Researcher: The surface this nanobody covers is a largely helical face of LYR motif-containing protein 2 from land plants, where hydrophobic and charged side chains mingle.

The target sequence is: MDLQGFLLRARVLKLYRQALRAARKAPHDSRAELKQVIRQEMETNRDCKDRQKIRFLISEGTERLKGLTEMLGMQGHC

The starting nanobody is: QVQLQESGGGLVQAGGSLRLSCAASGRAGGILIMGWYRQAPGKERELVATIDIVGNAEYADSVRGRFTIARDNAKNTVYLQMNSLNPEDTAVYYCNAGVFRLFSSGPNDYWGQGTQVTVSS

Modeller: Every structure and binding outcome here is computed, not measured. Numbering runs sequentially along each chain, without an antibody scheme. Mutations are always in the nanobody, and each step is compared with the baseline, the best design so far.

Researcher: Arg27 in CDR1 only grazes the target's Gln40. How does Arg27Glu affect binding?

Modeller: Predicted strength is essentially unaffected. Glu27 finds no stable partner, and reversing a charge probably matters little this far out.

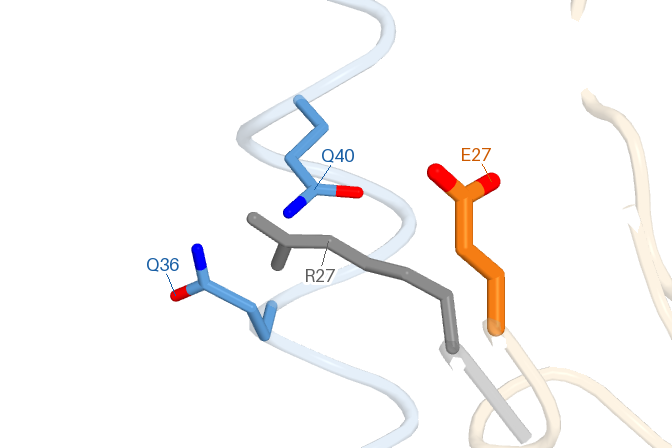
Arg27Glu near target Gln36 and Gln40, with the old side chain gray, the new one orange and target residues blue. Each close-up shows one of several predicted models, with close polar atoms joined by dashes; some don't hold up in repeat predictions, and the text doesn't count them.

Researcher: Leu32, also in CDR1, rests on the target's Leu68 and Met71. Does Arg27Gly/Leu32Phe bind more poorly, as my colleague thinks?

Modeller: The prediction agrees with your colleague. Gly27 makes no lasting contact, and Phe32 keeps target Met71 but loses Leu68. The ring may fit badly, though glycine could also loosen the loop.

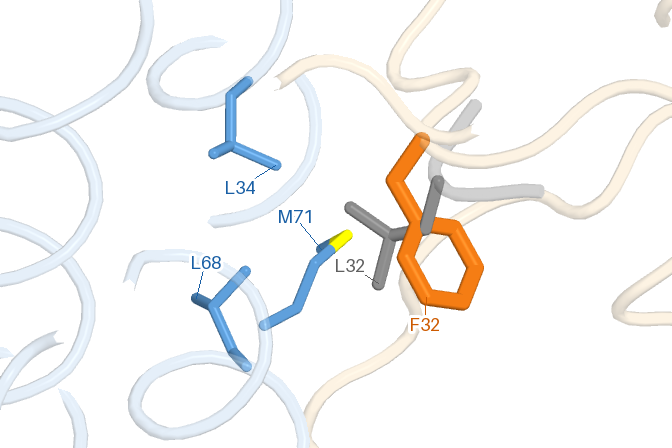
Leu32Phe beside target Leu34, Leu68 and Met71.

Researcher: Leu102 in CDR3 sits among the target's Leu15, Tyr16, Ala19, Gly61 and Leu65, its backbone hydrogen-bonded to Glu41. Is Leu102His an upgrade?

Modeller: No, a large predicted downgrade, with no reliable binding arrangement. A polar ring probably suits this greasy pocket poorly.

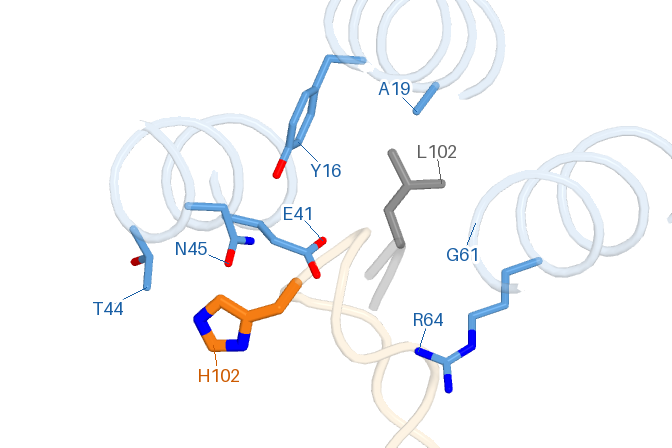
Leu102His laid onto the baseline pose, near target Tyr16, Ala19, Glu41 and Gly61.

Researcher: Gly30 in CDR1 skims the target's Glu33, Leu34 and Val37, while Arg27 grazes its Gln40. What does Arg27Tyr/Gly30Tyr do?

Modeller: Computed binding stays about the same. Tyr27 has no steady partner. Tyr30 leans on target Val37, but the nanobody's Ile53 leaves target Ser30, perhaps offsetting that.

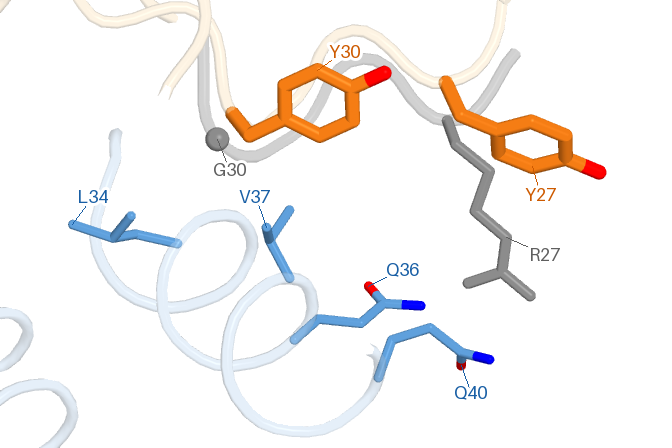
Arg27Tyr/Gly30Tyr with target Leu34, Gln36, Val37 and Gln40.

Researcher: In CDR3, Phe103 touches the target's Val12, Tyr16, Leu57 and Gly61, with a backbone bond to Glu41. Asn108 brushes target Arg64. Is Phe103Asn/Asn108Glu weaker?

Modeller: Yes, far weaker in the prediction, and its placement is uncertain. Losing a large hydrophobic side chain is the likely cause, but the two mutations cannot be separated.

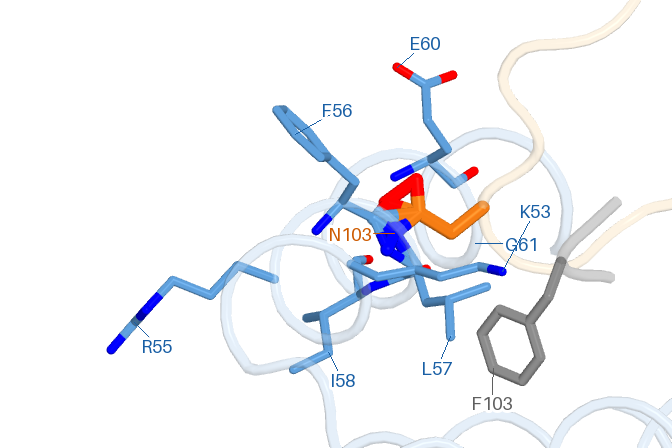
Phe103Asn with target Phe56, Leu57, Glu60 and Gly61.

Researcher: Is Arg27Tyr alone an upgrade, replacing that faint touch on target Gln40?

Modeller: No, more of a predicted sidegrade. Tyrosine again finds nothing to hold, so the position seems to contribute little.

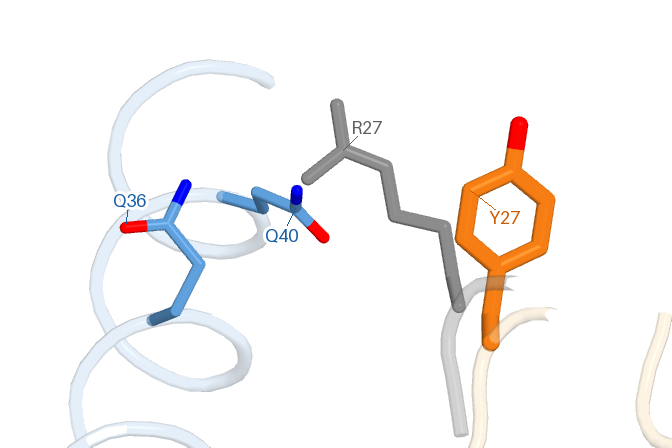
Arg27Tyr near target Gln36 and Gln40.

Researcher: Ile53 in CDR2 meets the target's Ser30 and Met71, and Phe100 in CDR3 lies against its Leu34, Ile38, Arg64 and Leu68. What is the impact of Ile53Met/Phe100Tyr?

Modeller: Predicted strength decreases. Met53 trades target Met71 for Pro27, Leu34 and Leu72. Tyr100 keeps the ring's partners and hydrogen-bonds to the target's Arg64 backbone, while the nanobody's Leu32 loses target Leu68. Burying a hydroxyl may cost more than the bond repays, but either mutation could be responsible.

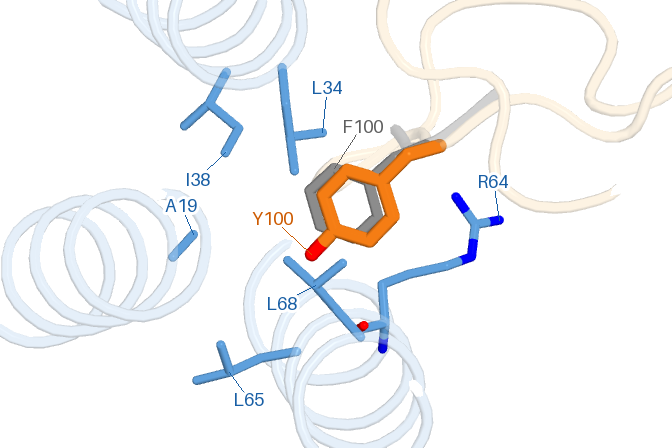
Phe100Tyr among target Leu34, Ile38, Arg64 and Leu68.

Researcher: Asn108 hardly reaches target Arg64. My colleague expects Asn108Tyr to bind more poorly. Do you?

Modeller: No, it is predicted to bind more strongly and becomes the baseline. Tyr108 both lies against target Arg64 and hydrogen-bonds to it, and the nanobody's Phe103 backbone bonds to that arginine too. Tyrosine probably suits it by offering a flat ring and a hydroxyl together.

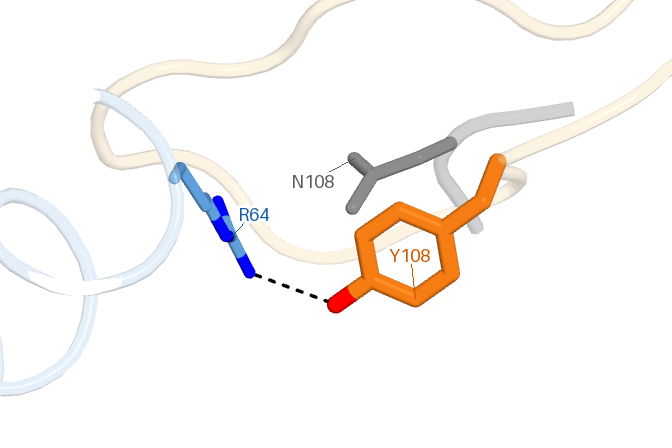
Asn108Tyr beside target Arg64.

Researcher: Gly29 in CDR1 lightly touches the target's Glu33 and Val37. Is Gly29Val an upgrade?

Modeller: No, a computed downgrade. Val29 gains no steady contact, and hydrogen bonds from nanobody Asn73 to target Ser30 and from nanobody Ser104 to target Glu41 disappear. A branched side chain may strain the loop.

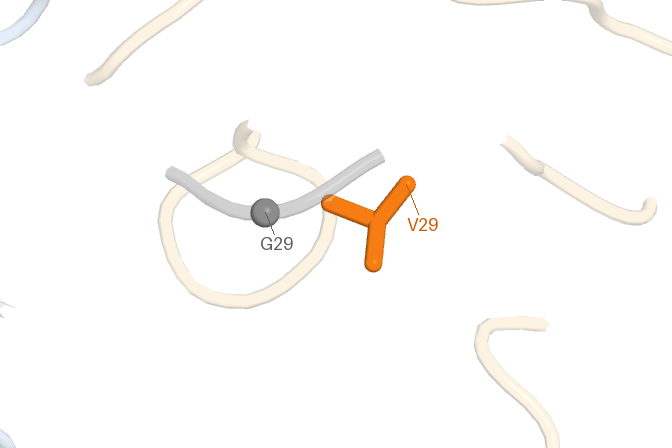
Gly29Val, with the old binder laid onto the new pose and no target residue close enough to draw.

Researcher: Phe103 now contacts the target's Val12, Leu15, Leu57 and Gly61, with backbone bonds to Glu41 and Arg64. What does Phe103His do?

Modeller: Predicted strength falls sharply. His103 hydrogen-bonds to target Asn45 but keeps only Leu57 of the old partners, and the nanobody's Ser104 loses its bonds to target Glu41 and Arg64. This single mutation suggests that hydrophobic character matters here more than having a ring.

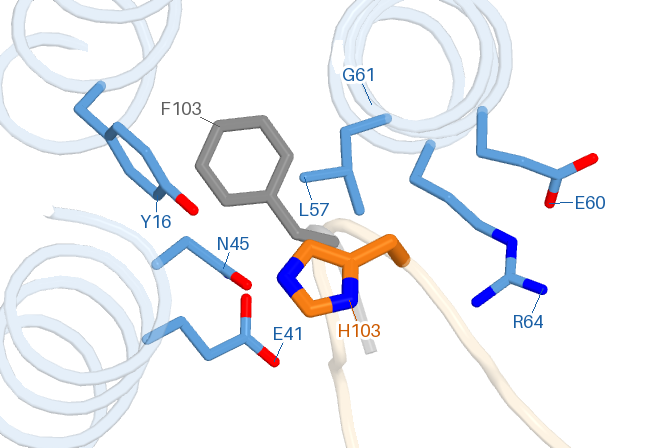
Phe103His with target Tyr16, Glu41, Asn45 and Leu57.

Researcher: Val54 in CDR2 rests on the target's Pro27 and Leu72, and Phe103 is in the same pocket. Does Val54Phe/Phe103His bind more poorly?

Modeller: Yes, far more poorly by prediction, with no dependable pose. His103 alone was already damaging, so we learn only that Phe54 does not rescue it.

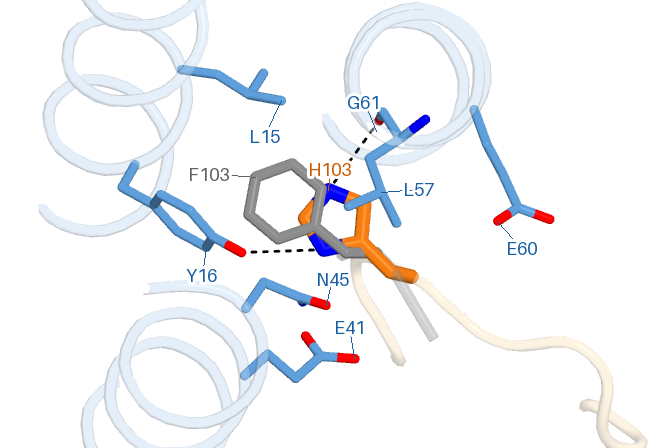
Phe103His near target Leu15, Tyr16, Glu41 and Leu57.

Researcher: Is Gly30Ala/Phe103Leu an upgrade? It changes the glycine skimming target Val37 and the ring against target Val12, Leu15, Leu57 and Gly61.

Modeller: No, a predicted sidegrade, so the baseline stays. Ala30 settles on target Val37. Leu103 meets the target's Val12, Leu15, Tyr16 and Leu57, with backbone bonds to Glu41 and Asn45. A sizeable aliphatic group can apparently stand in for the ring, at least alongside Ala30.

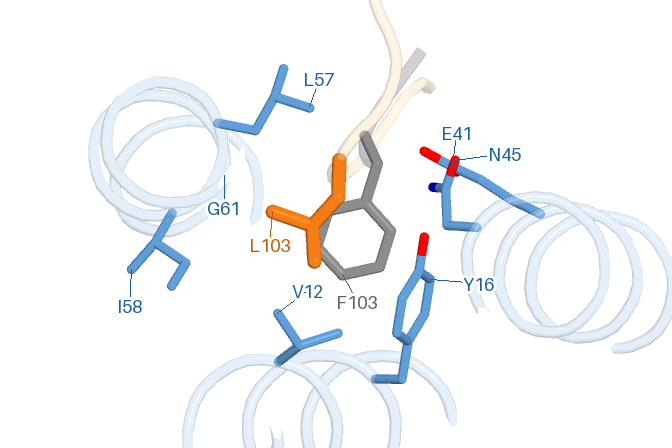
Phe103Leu among target Val12, Tyr16, Glu41 and Leu57.

Researcher: Phe100 still lies on the target's Leu34, Ile38, Arg64 and Leu68, and Leu102 now touches its Ala19, Glu41 and Gly61. How does Phe100Tyr/Leu102Ser change binding?

Modeller: Computed strength drops greatly, and no trustworthy pose emerges. Serine would leave the pocket underfilled and more polar, though Tyr100 may share the blame.

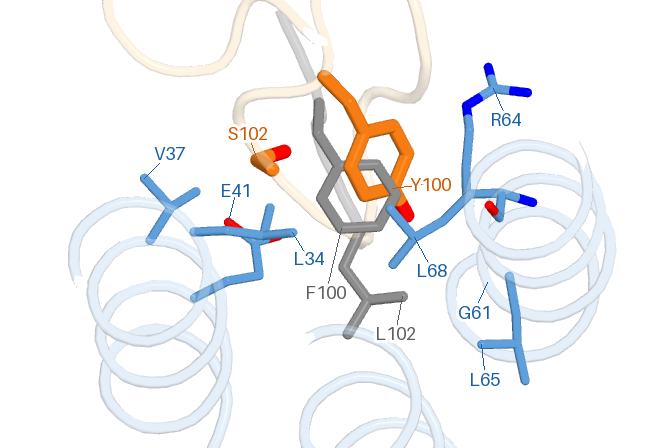
Phe100Tyr/Leu102Ser with target Leu34, Glu41, Gly61, Arg64 and Leu68.

Researcher: Gly29Ser/Leu102Ile alters the glycine near target Glu33 and Val37 and the leucine against target Ala19, Glu41 and Gly61. Is my colleague right to expect weaker binding?

Modeller: No, modelled binding is stronger, and both mutations enter the baseline. Ser29 remains marginal. Ile102 keeps the leucine's contacts and backbone bond, and adds target Leu15 and Ile38. Its branching may fill the pocket better, although neither mutation is tested alone.

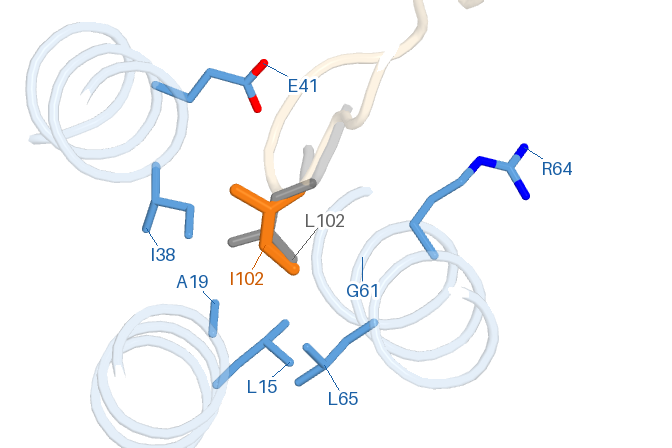
Leu102Ile among target Leu15, Ala19, Ile38, Glu41 and Gly61.

Researcher: Ser29 brushes target Glu33 and Val37. Phe103 now lies against the target's Val12, Leu15, Tyr16, Glu41 and Met42, with backbone bonds to Glu41 and Asn45. Is Ser29Val/Phe103Val an upgrade?

Modeller: No, a severe predicted downgrade. Val29 makes a backbone bond to target Glu33, but Val103 is left with just target Leu57 and the Glu41 backbone bond. The nanobody's Arg101 also loses its salt bridge to target Glu41. Valine is probably too small for the pocket, and it was already unfavorable at position 29.

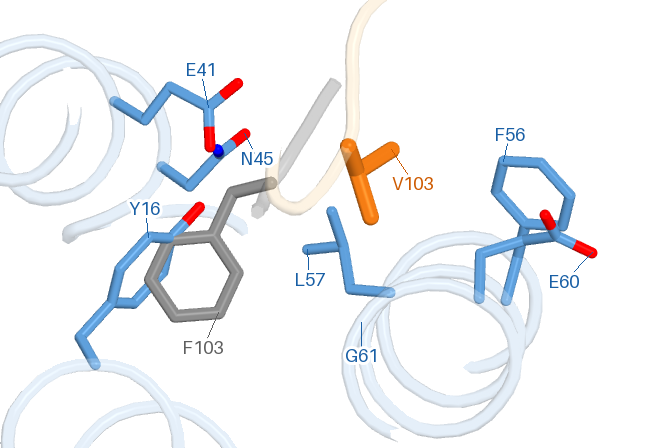
Phe103Val with target Tyr16, Glu41, Asn45 and Leu57.

Researcher: Gly30 still skims the target's Glu33, Leu34 and Val37, and Ser105 in CDR3 touches its Phe56. What is the effect of Gly30Ala/Ser105Thr?

Modeller: Predicted strength increases, and the pair joins the baseline. Ala30 sits against all three of those neighbors, and Thr105 stays on target Phe56. Each adds a methyl group that may tighten the fit. The credit cannot be divided, especially as Ala30 brought no net gain with Leu103.

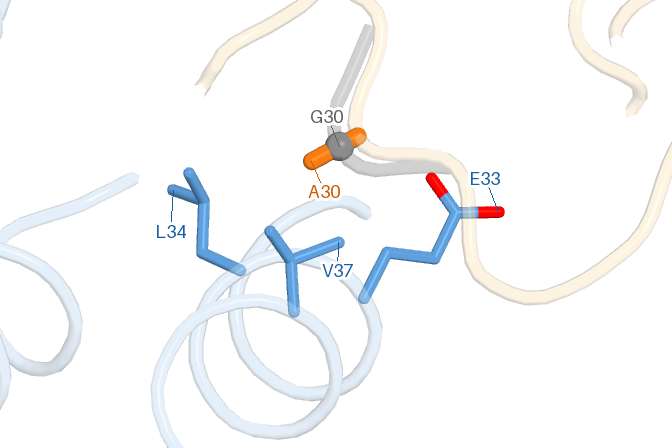
Gly30Ala against target Glu33, Leu34 and Val37.

Researcher: Phe103 remains in its pocket by target Tyr16 and Met42, while Ser104 grazes target Glu41 and Leu57. Does Phe103Pro/Ser104Thr bind more poorly?

Modeller: Yes, it is predicted to be much weaker and cannot be placed reliably. Proline removes both the large side chain and the backbone NH, a plausible cause, though Thr104 is not tested separately.

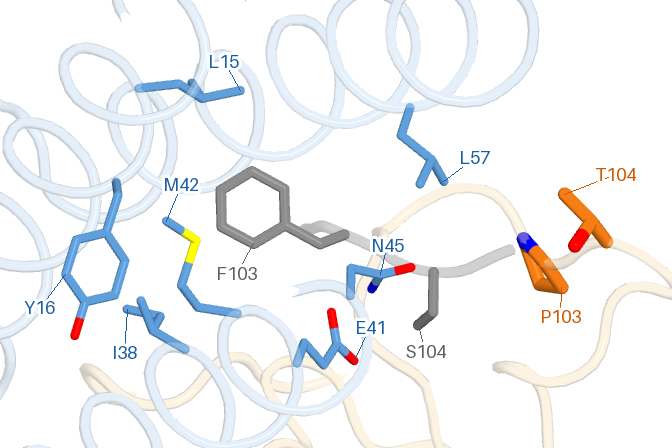
Phe103Pro/Ser104Thr laid onto the baseline pose, near target Tyr16, Glu41, Met42 and Asn45.

Researcher: Ala28 in CDR1 just reaches the target's Gln36 and Val37, and Asp52 in CDR2 rests on its Met71. Is Ala28Thr/Asp52Asn an upgrade?

Modeller: No, a computed sidegrade. Thr28 stays peripheral, and Asn52 keeps target Met71, a contact that presumably needs no charge.

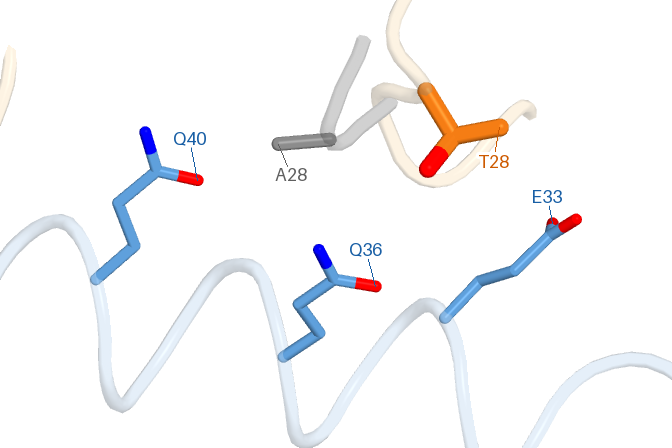
Ala28Thr near target Glu33, Gln36 and Gln40.

Researcher: Tyr108 lies on target Arg64, and Phe103 on target Val12, Leu15, Tyr16, Glu41 and Met42. What does Phe103Trp/Tyr108Arg do?

Modeller: Predicted strength decreases steeply. Trp103 hydrogen-bonds to target Glu41 and reaches Leu57 but loses Val12, Tyr16 and Met42. Arg108 puts a positive charge beside target Arg64, and the nanobody's Arg101 salt bridge breaks. Excess bulk and repulsion may both contribute.

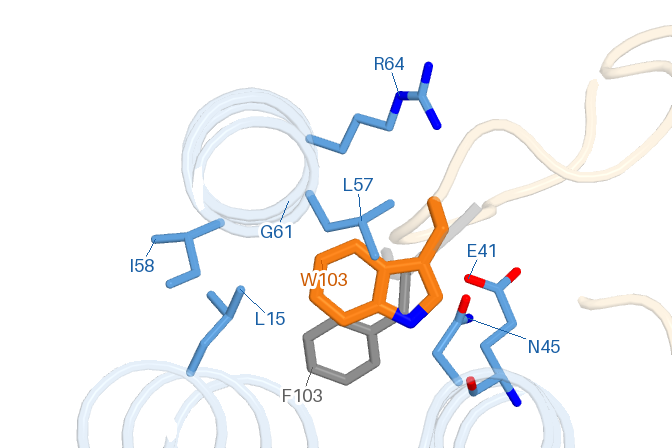
Phe103Trp with target Leu15, Glu41, Asn45 and Leu57.

Researcher: Which design comes out best overall?

Modeller: The one carrying Gly29Ser/Gly30Ala/Leu102Ile/Ser105Thr/Asn108Tyr. It is predicted to bind far better than the start, with a confidently modelled interface.

Its sequence is: QVQLQESGGGLVQAGGSLRLSCAASGRASAILIMGWYRQAPGKERELVATIDIVGNAEYADSVRGRFTIARDNAKNTVYLQMNSLNPEDTAVYYCNAGVFRIFSTGPYDYWGQGTQVTVSS

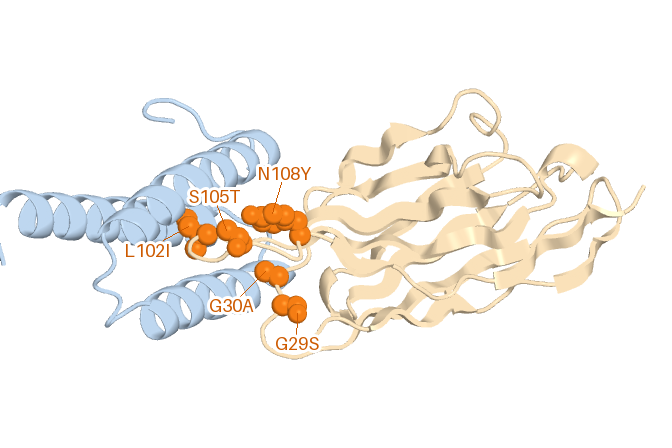
The final complex, with the target pale blue, the nanobody pale orange and side chains that differ from the start as orange spheres.

Researcher: So what does this target want from a binder?

Modeller: The predictions favor a hydrophobic CDR3 core. Phe100 covers the target's Leu34, Ile38 and Leu68, Ile102 fits between its Leu15, Ala19 and Ile38, and Phe103 meets its Val12, Tyr16 and Met42, with leucine a possible substitute. Target Glu41 takes backbone hydrogen bonds from nanobody residues 102 and 103 and a salt bridge from Arg101. Tyrosine at 108, against target Arg64, is the one gain traced to a single mutation.

Around that core, they favor small residues at nanobody positions 29 and 30 and threonine at 105. Leu32, Ile53 and Val54 keep their aliphatic side chains against the target's Pro27, Leu68, Met71 and Leu72, while position 27 is tolerant.

The clearest things to avoid are histidine at 102 or 103 and valine at 29. Paired mutations also warn, less certainly, against other polar residues in those pockets, valine, proline or tryptophan at 103, tyrosine at 100, and a positive charge facing target Arg64.